Substitutions in a minibinder against VacJ

A tryptophan, with its broad aromatic ring, is the most distinctive residue of this site on the bacterial protein VacJ. It sits in a helix, with loops and several acidic side chains nearby.

Target sequence: MDSINRQVAVIKPKDPYIKWINSLPGTTDPVSIDELQDDCTAILLPHFDTEQESMNFLKKNFRSIFENELFGWHTDEKDWPKKLSFRLFQEWFEIELHTEVIDFGKGSITIEKY

Starting binder, a helical design of 94 residues: MVTFEDFEEAVEEGDFEEALEVLIELAEQGGPAAFQPLLYIAEEYGAEAALELINSAIERVRERVEEEPTRVRLLLLKVLKRLKKRVLKRYFEQ

Computed backbone of the complex, before any changes:
């Protein structure tokens, strides 16, 4: 097993995100917060000495994270929130930081570009 | 051009292969929320029928990923696996 030079932010859905999902066209069976939180997105980020520095990094990169969560349900940006701000991001998601990440996988981590 | 009405018509006719193709095309065009009707099938036709369709969708999308691994196609695969877990939890763990 290997420790890596990254920490992790788990992006946990909050009620406004669930409400948006359930308002999308064609939705016939509402999703619950518990069902969404079963498999949250985990974002790797560099280590920082303080939690405030980690949050500042996420604040600088929040748009890509927010867009990834929206894209995961609906790719037509016309139905996305009109202005994506870090304030709105924090209203829609809880950021749960964890500092220790251990790789139990065999072989090298592989990277696939989007 | 496929529509949600095309899906409904295929289901009504019992053509679940066509219904599934319509949902996958809708999902490629507008995103994976188009798969939500598979939960409706679990309610109306039974959870085992929905699981069979979800497994078939996974295989079809996996084939599309092998042809061309677009961001949308990779996302559809992830969402279908999540939907499968949801059906298993809701209907088979009581």
């Amino acid at each position: 097993m290997d420790s890596i030079n990254r920490q992790v932010a788990v992006i946990k859905p909050k009620d406004p995100y669930i409400k948006w999902i359930n308002s999308l066209p064609g939705t016939t069976d509402p999703v619950s917060i518990d069902e969404l939180q079963d498999d949250c997105t985990a974002i790797l980020l560099p280590h920082f000495d303080t939690e405030q520095e980690s949050m500042n990094f996420l604040k600088k990169n929040f748009r890509s994270i927010f867009e990834n969560e929206l894209f995961g349900w609906h790719t037509d940006e016309k139905d996305w929130p009109k202005k994506l701000s870090f304030r709105l991001f924090q209203e829609w998601f809880e950021i749960e930081l964890h500092t220790e990440v251990i790789d139990f996988g065999k072989g090298s981590i592989t990277i696939e570009k989007y | 051009m496929v529509t949600f009405e095309d899906f409904e018509e295929a289901v009504e006719e019992g053509d679940f292969e066509e219904a599934l193709e319509v949902l996958i095309e809708l999902a490629e065009q507008g995103g994976p929320a188009a798969f939500q009707p598979l939960l409706y099938i679990a309610e109306e036709y039974g959870a085992e029928a929905a699981l069979e369709l979800i497994n078939s969708a996974i295989e079809r999308v996996r084939e599309r990923v092998e042809e061309e691994p677009t961001r949308v196609r990779l996302l559809l695969l992830k969402v279908l696996k999540r939907l499968k877990k949801r059906v298993l939890k809701r209907y088979f763990e009581q």

All structures and binding effects described here were computed, and none is an experimental finding. Each mutant was made from, and compared with, the best design so far, called the reference. The first reference was the starting binder, which could not be placed reliably on the target.

1. For the Leu74→Arg mutant, predicted binding stayed about the same. The substitution put a positive charge in binder helix 5, but neither design had a dependable pose, so no contact could be assigned to it. Leucine was kept.

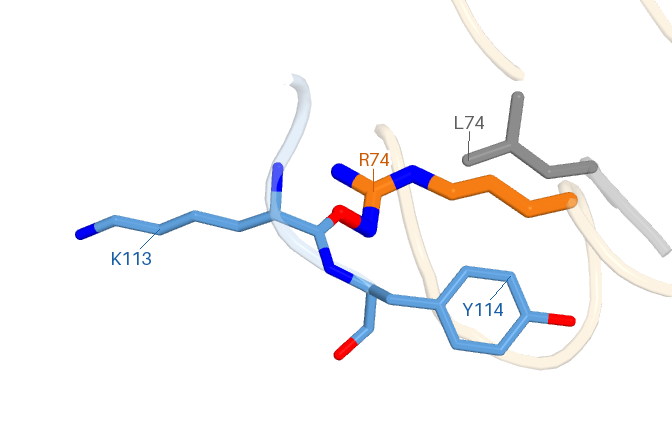
Leu74→Arg near target Lys113 and Tyr114, with the old side chain gray, the new one orange and target residues blue. Here and below, any dashes link polar atoms that lie close in one sampled model; only those that persist from model to model count as bonds in the text.

2. In the Arg90→Glu mutant, the modelled association was weaker than in the reference. Reversing this charge in helix 5 may have been unfavorable against an acidic surface, though with both poses uncertain, no contacts could confirm that. Arginine stayed.

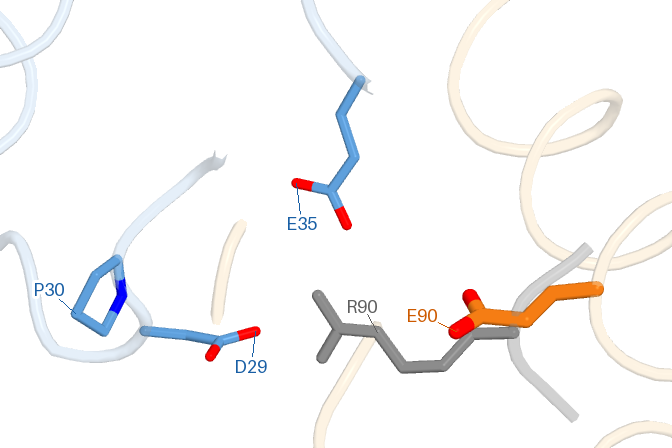
Arg90→Glu with target Asp29, Pro30 and Glu35.

3. The computed outcome of Gly30→Ile + Gln36→Met was an improvement, and a credible pose appeared. In helix 2, binder Ile30 rested against target His74, and its backbone formed hydrogen bonds with target His74 and Thr75. In helix 3, binder Met36 lay against target Trp73. Both substitutions added nonpolar surface that could plausibly be buried against these rings, but neither could be credited alone. The double mutant became the reference.

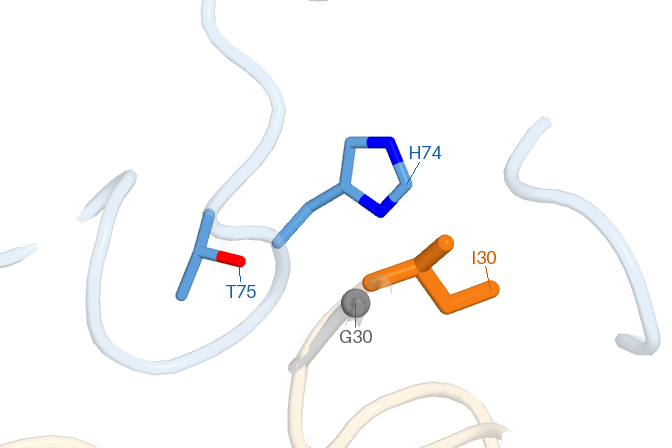
Gly30→Ile with target His74 and Thr75.

4. Leu74→Arg, tried on this new background, likely made a better binder. Leu74 had leaned on target Tyr114, whereas Arg74 formed a salt bridge with target Glu112. Binder Met36 also gained contact with target Val31. The substitution that had earlier made no difference presumably needed a settled pose to bring the opposite charges together. It was carried forward.

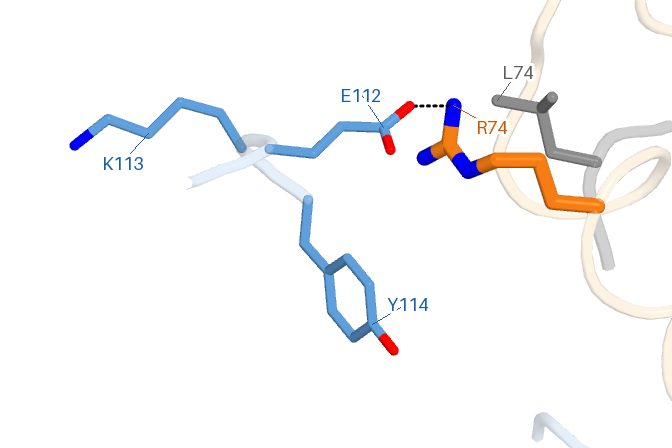
Leu74→Arg with target Glu112, Lys113 and Tyr114.

5. Pro37→Leu sharply weakened predicted binding. Pro37, in binder helix 3, had only grazed target Gly26, yet the mutant had no reliable pose. So light a contact hardly explained the loss. Proline may have shaped the helix, or leucine may have been too bulky beside the target loop. Proline was retained.

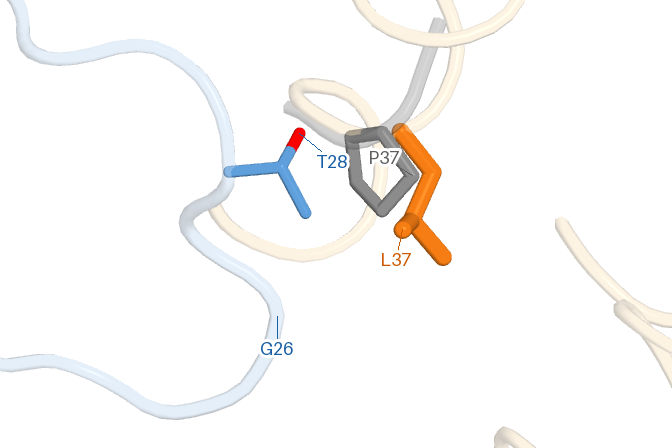
Pro37→Leu with target Gly26 and Thr28.

6. For the Arg86→Asn mutant, binding probably improved. In helix 5, Arg86 had touched target Val31 and formed a salt bridge with target Glu35, while Asn86 simply rested against Glu35. However, binder Val79 now met target Trp73, and binder Arg82 gained hydrogen bonds to the backbone of target Leu36 and Asp39. The shorter side chain may have let the helix seat better, outweighing the lost charge pair. This mutant became the reference.

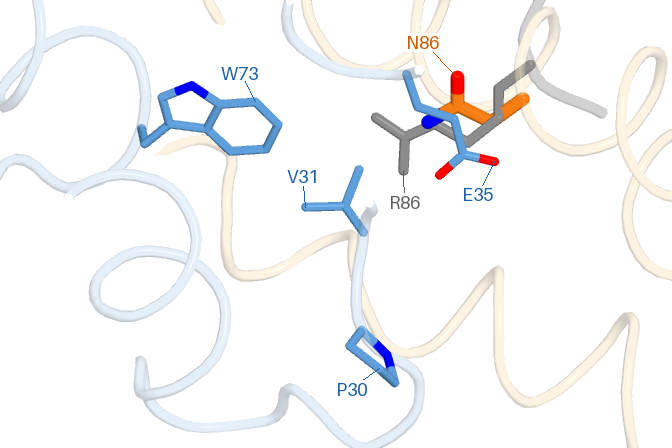
Arg86→Asn with target Pro30, Val31, Glu35 and Trp73.

7. In the Pro32→Val mutant, the computed association was far weaker. Pro32, near the start of binder helix 3, had fitted against target Gly72 and Trp73, and with valine the pose became uncertain. Proline suits the first turn of a helix and sits well against aromatic rings, so nonpolar character alone was apparently insufficient. The substitution was dropped.

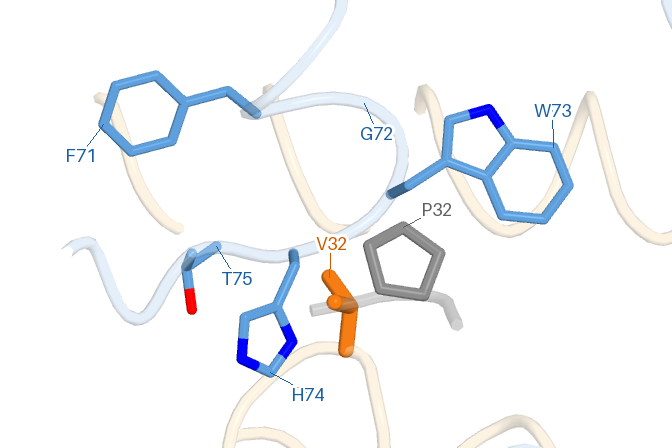
Pro32→Val with target Phe71, Gly72, Trp73, His74 and Thr75.

8. The predicted outcome of Leu75→His was a large loss. Like leucine, the histidine in helix 5 lay against target Phe71 and Gly72. Binder Asn86 gained a hydrogen bond to target Glu35, but binder Arg82 lost its contact with target Trp73 and its hydrogen bond to the backbone of target Leu36. A flat, polar ring probably suited this nonpolar patch poorly and disturbed the helix farther along. Leucine stayed.

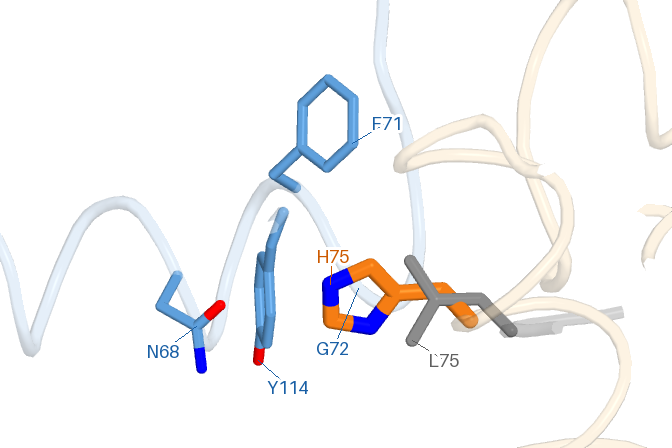
Leu75→His with target Asn68, Phe71, Gly72 and Tyr114.

9. Phe4→Met likely made a much poorer binder. Phe4, in helix 1, had covered target Pro25 and Gly26, and the mutant could not be placed with confidence. A rigid aromatic face may cover a proline–glycine stretch better than a flexible chain can. Phenylalanine was kept.

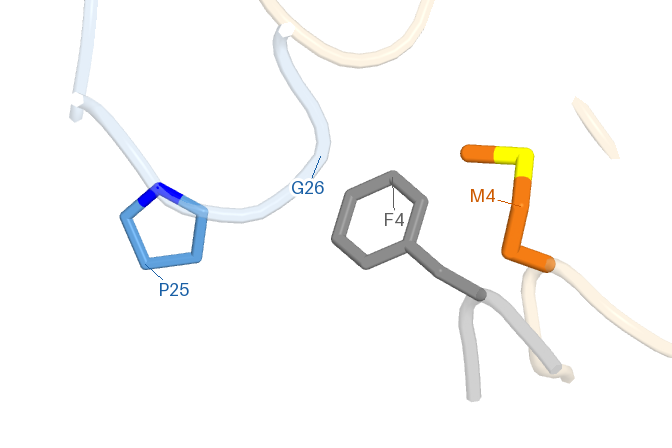
Phe4→Met with target Pro25 and Gly26.

10. Gln29→Ser had little effect on predicted binding. Gln29, in binder helix 2, had just brushed target Thr75, and Ser29 hydrogen-bonded to it through its own backbone. Binder Arg82 also came against target Leu36. A backbone bond needs no particular side chain, which may explain the tolerance. The reference was unchanged.

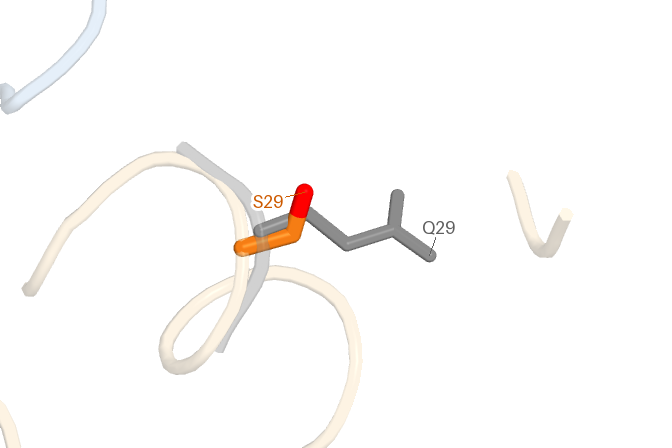
Gln29→Ser, with no target residue close enough to be drawn.

11. For the Leu26→Ile + Met36→Glu mutant, binding probably deteriorated greatly, and the pose was no longer dependable. Leu26, in binder helix 2, had made no lasting target contact, while Met36 had nestled against target Thr27 and Val31. Placing a charge at that nonpolar contact was a plausible cause, but isoleucine could also have upset the binder's fold. Their effects could not be separated, and neither was kept.

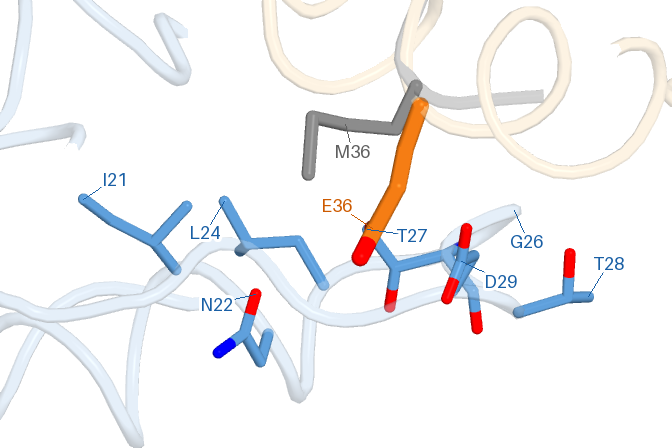
Met36→Glu, laid onto the earlier design's pose, with target Leu24, Gly26, Thr27, Thr28 and Asp29 among the residues drawn.

12. In the Arg74→Lys mutant, the modelled association was about as strong as in the reference. Lysine preserved the salt bridge with target Glu112, suggesting that a positive charge on a long side chain mattered more than its exact shape. Arginine remained.

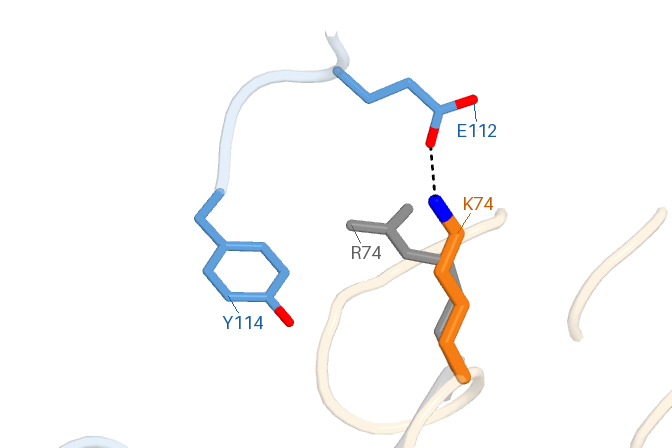
Arg74→Lys with target Glu112 and Tyr114.

13. The computed outcome of Leu39→Met was a severe loss. Both side chains, in helix 3, touched target Asp29. Elsewhere, binder Met36 lost contact with target Val31, and binder Arg82 came against target Leu36 but lost its hydrogen bond to that residue's backbone. Branched leucine may have held its surroundings in place better, though these shifts only partly explained so large a drop. Leucine was retained.

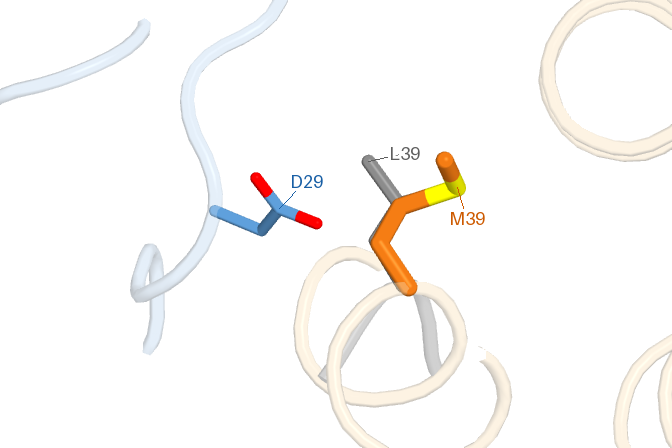
Leu39→Met with target Asp29.

14. Pro32→Lys likely made a far poorer binder. The fit against target Gly72 and Trp73 gave way to an uncertain pose. Since both a small nonpolar residue and a long charged one fared badly here, the shared cause was probably the loss of proline's compact, rigid ring. Proline stayed.

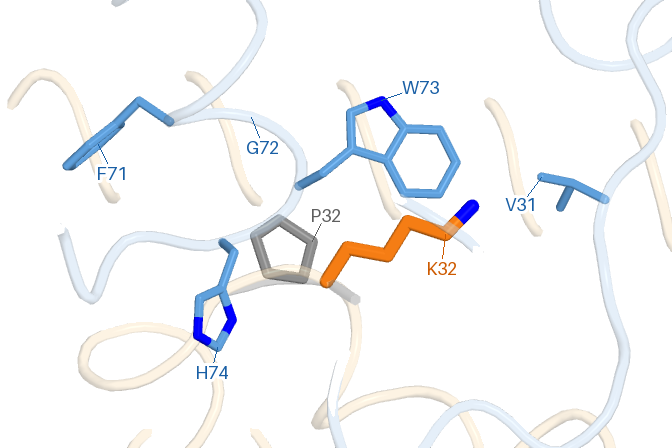
Pro32→Lys with target Val31, Phe71, Gly72, Trp73 and His74.

15. Ile30→Tyr greatly weakened predicted binding. Tyrosine kept the contacts with target His74 and the backbone-to-backbone hydrogen bond with target Thr75. However, its backbone no longer bonded to the Thr75 side chain, and binder Arg82 lost contact with target Trp73. The larger ring may have nudged the binder out of its close fit. Isoleucine was kept.

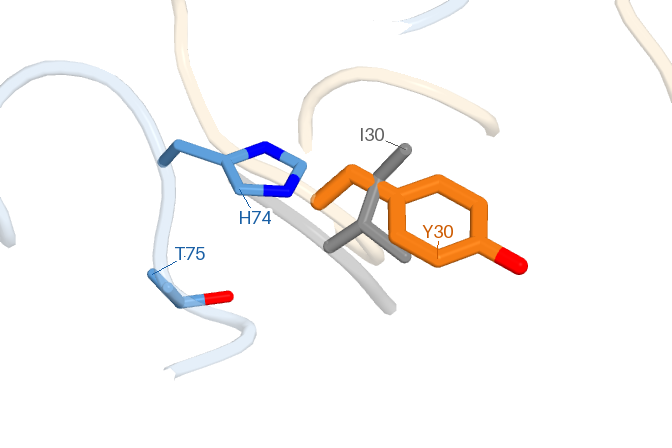
Ile30→Tyr with target His74 and Thr75.

16. For the Tyr40→Asp mutant, binding probably improved. Tyr40, in binder helix 3, had only skimmed target Thr28 and Asp29, whereas Asp40 formed a hydrogen bond with Thr28. Binder Arg82 also gained contact with target Leu36. The short, polar side chain apparently suited this loop well enough to offset sitting near the like charge of target Asp29. The substitution was carried forward.

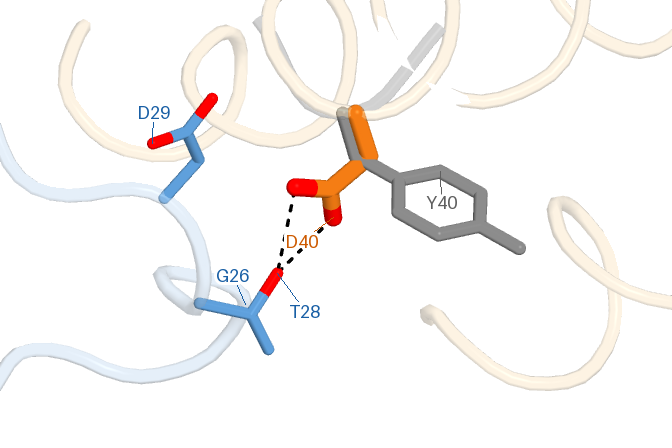
Tyr40→Asp with target Gly26, Thr28 and Asp29.

The best design overall carried Gly30→Ile + Gln36→Met + Tyr40→Asp + Leu74→Arg + Arg86→Asn. It was predicted to bind far better than the starting design, and its interface was modelled with confidence.

Final binder sequence: MVTFEDFEEAVEEGDFEEALEVLIELAEQIGPAAFMPLLDIAEEYGAEAALELINSAIERVRERVEEEPTRVRRLLLKVLKRLKKNVLKRYFEQ

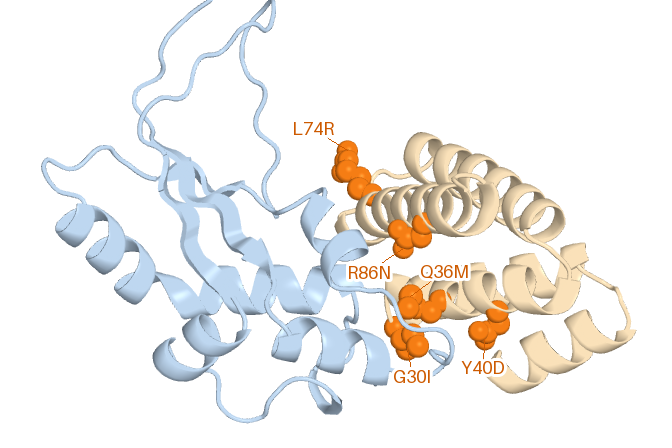
The whole final complex, with the target pale blue, the binder pale orange and side chains that differ from the start as orange spheres.

Against this target, the predictions favor a closely fitted nonpolar center. Binder Pro32, Ala33, Leu75 and Val79 gather around target Phe71, Gly72 and Trp73, while Ile30 rests on target His74 with its backbone bonded to His74 and Thr75. The target loop from Pro25 to Val31 is best met by an aromatic ring at binder position 4, proline at 37, leucine at 39 and probably an uncharged side chain such as methionine at 36. A short hydrogen-bond acceptor at 40 suits target Thr28.

Around that center, the predictions favor well-placed positive charges: arginine or lysine at binder position 74 for target Glu112, Arg82 for the target backbone at Glu35, Leu36 and Asp39, and Arg90 for target Asp29 and Glu35. Not every salt bridge is worth keeping, since asparagine was preferred to arginine at 86. The changes to avoid are replacing either interface proline, putting a polar ring at 75 or a bulky one at 30, reversing the charge at 90, and assuming that methionine can stand in for phenylalanine at 4 or leucine at 39.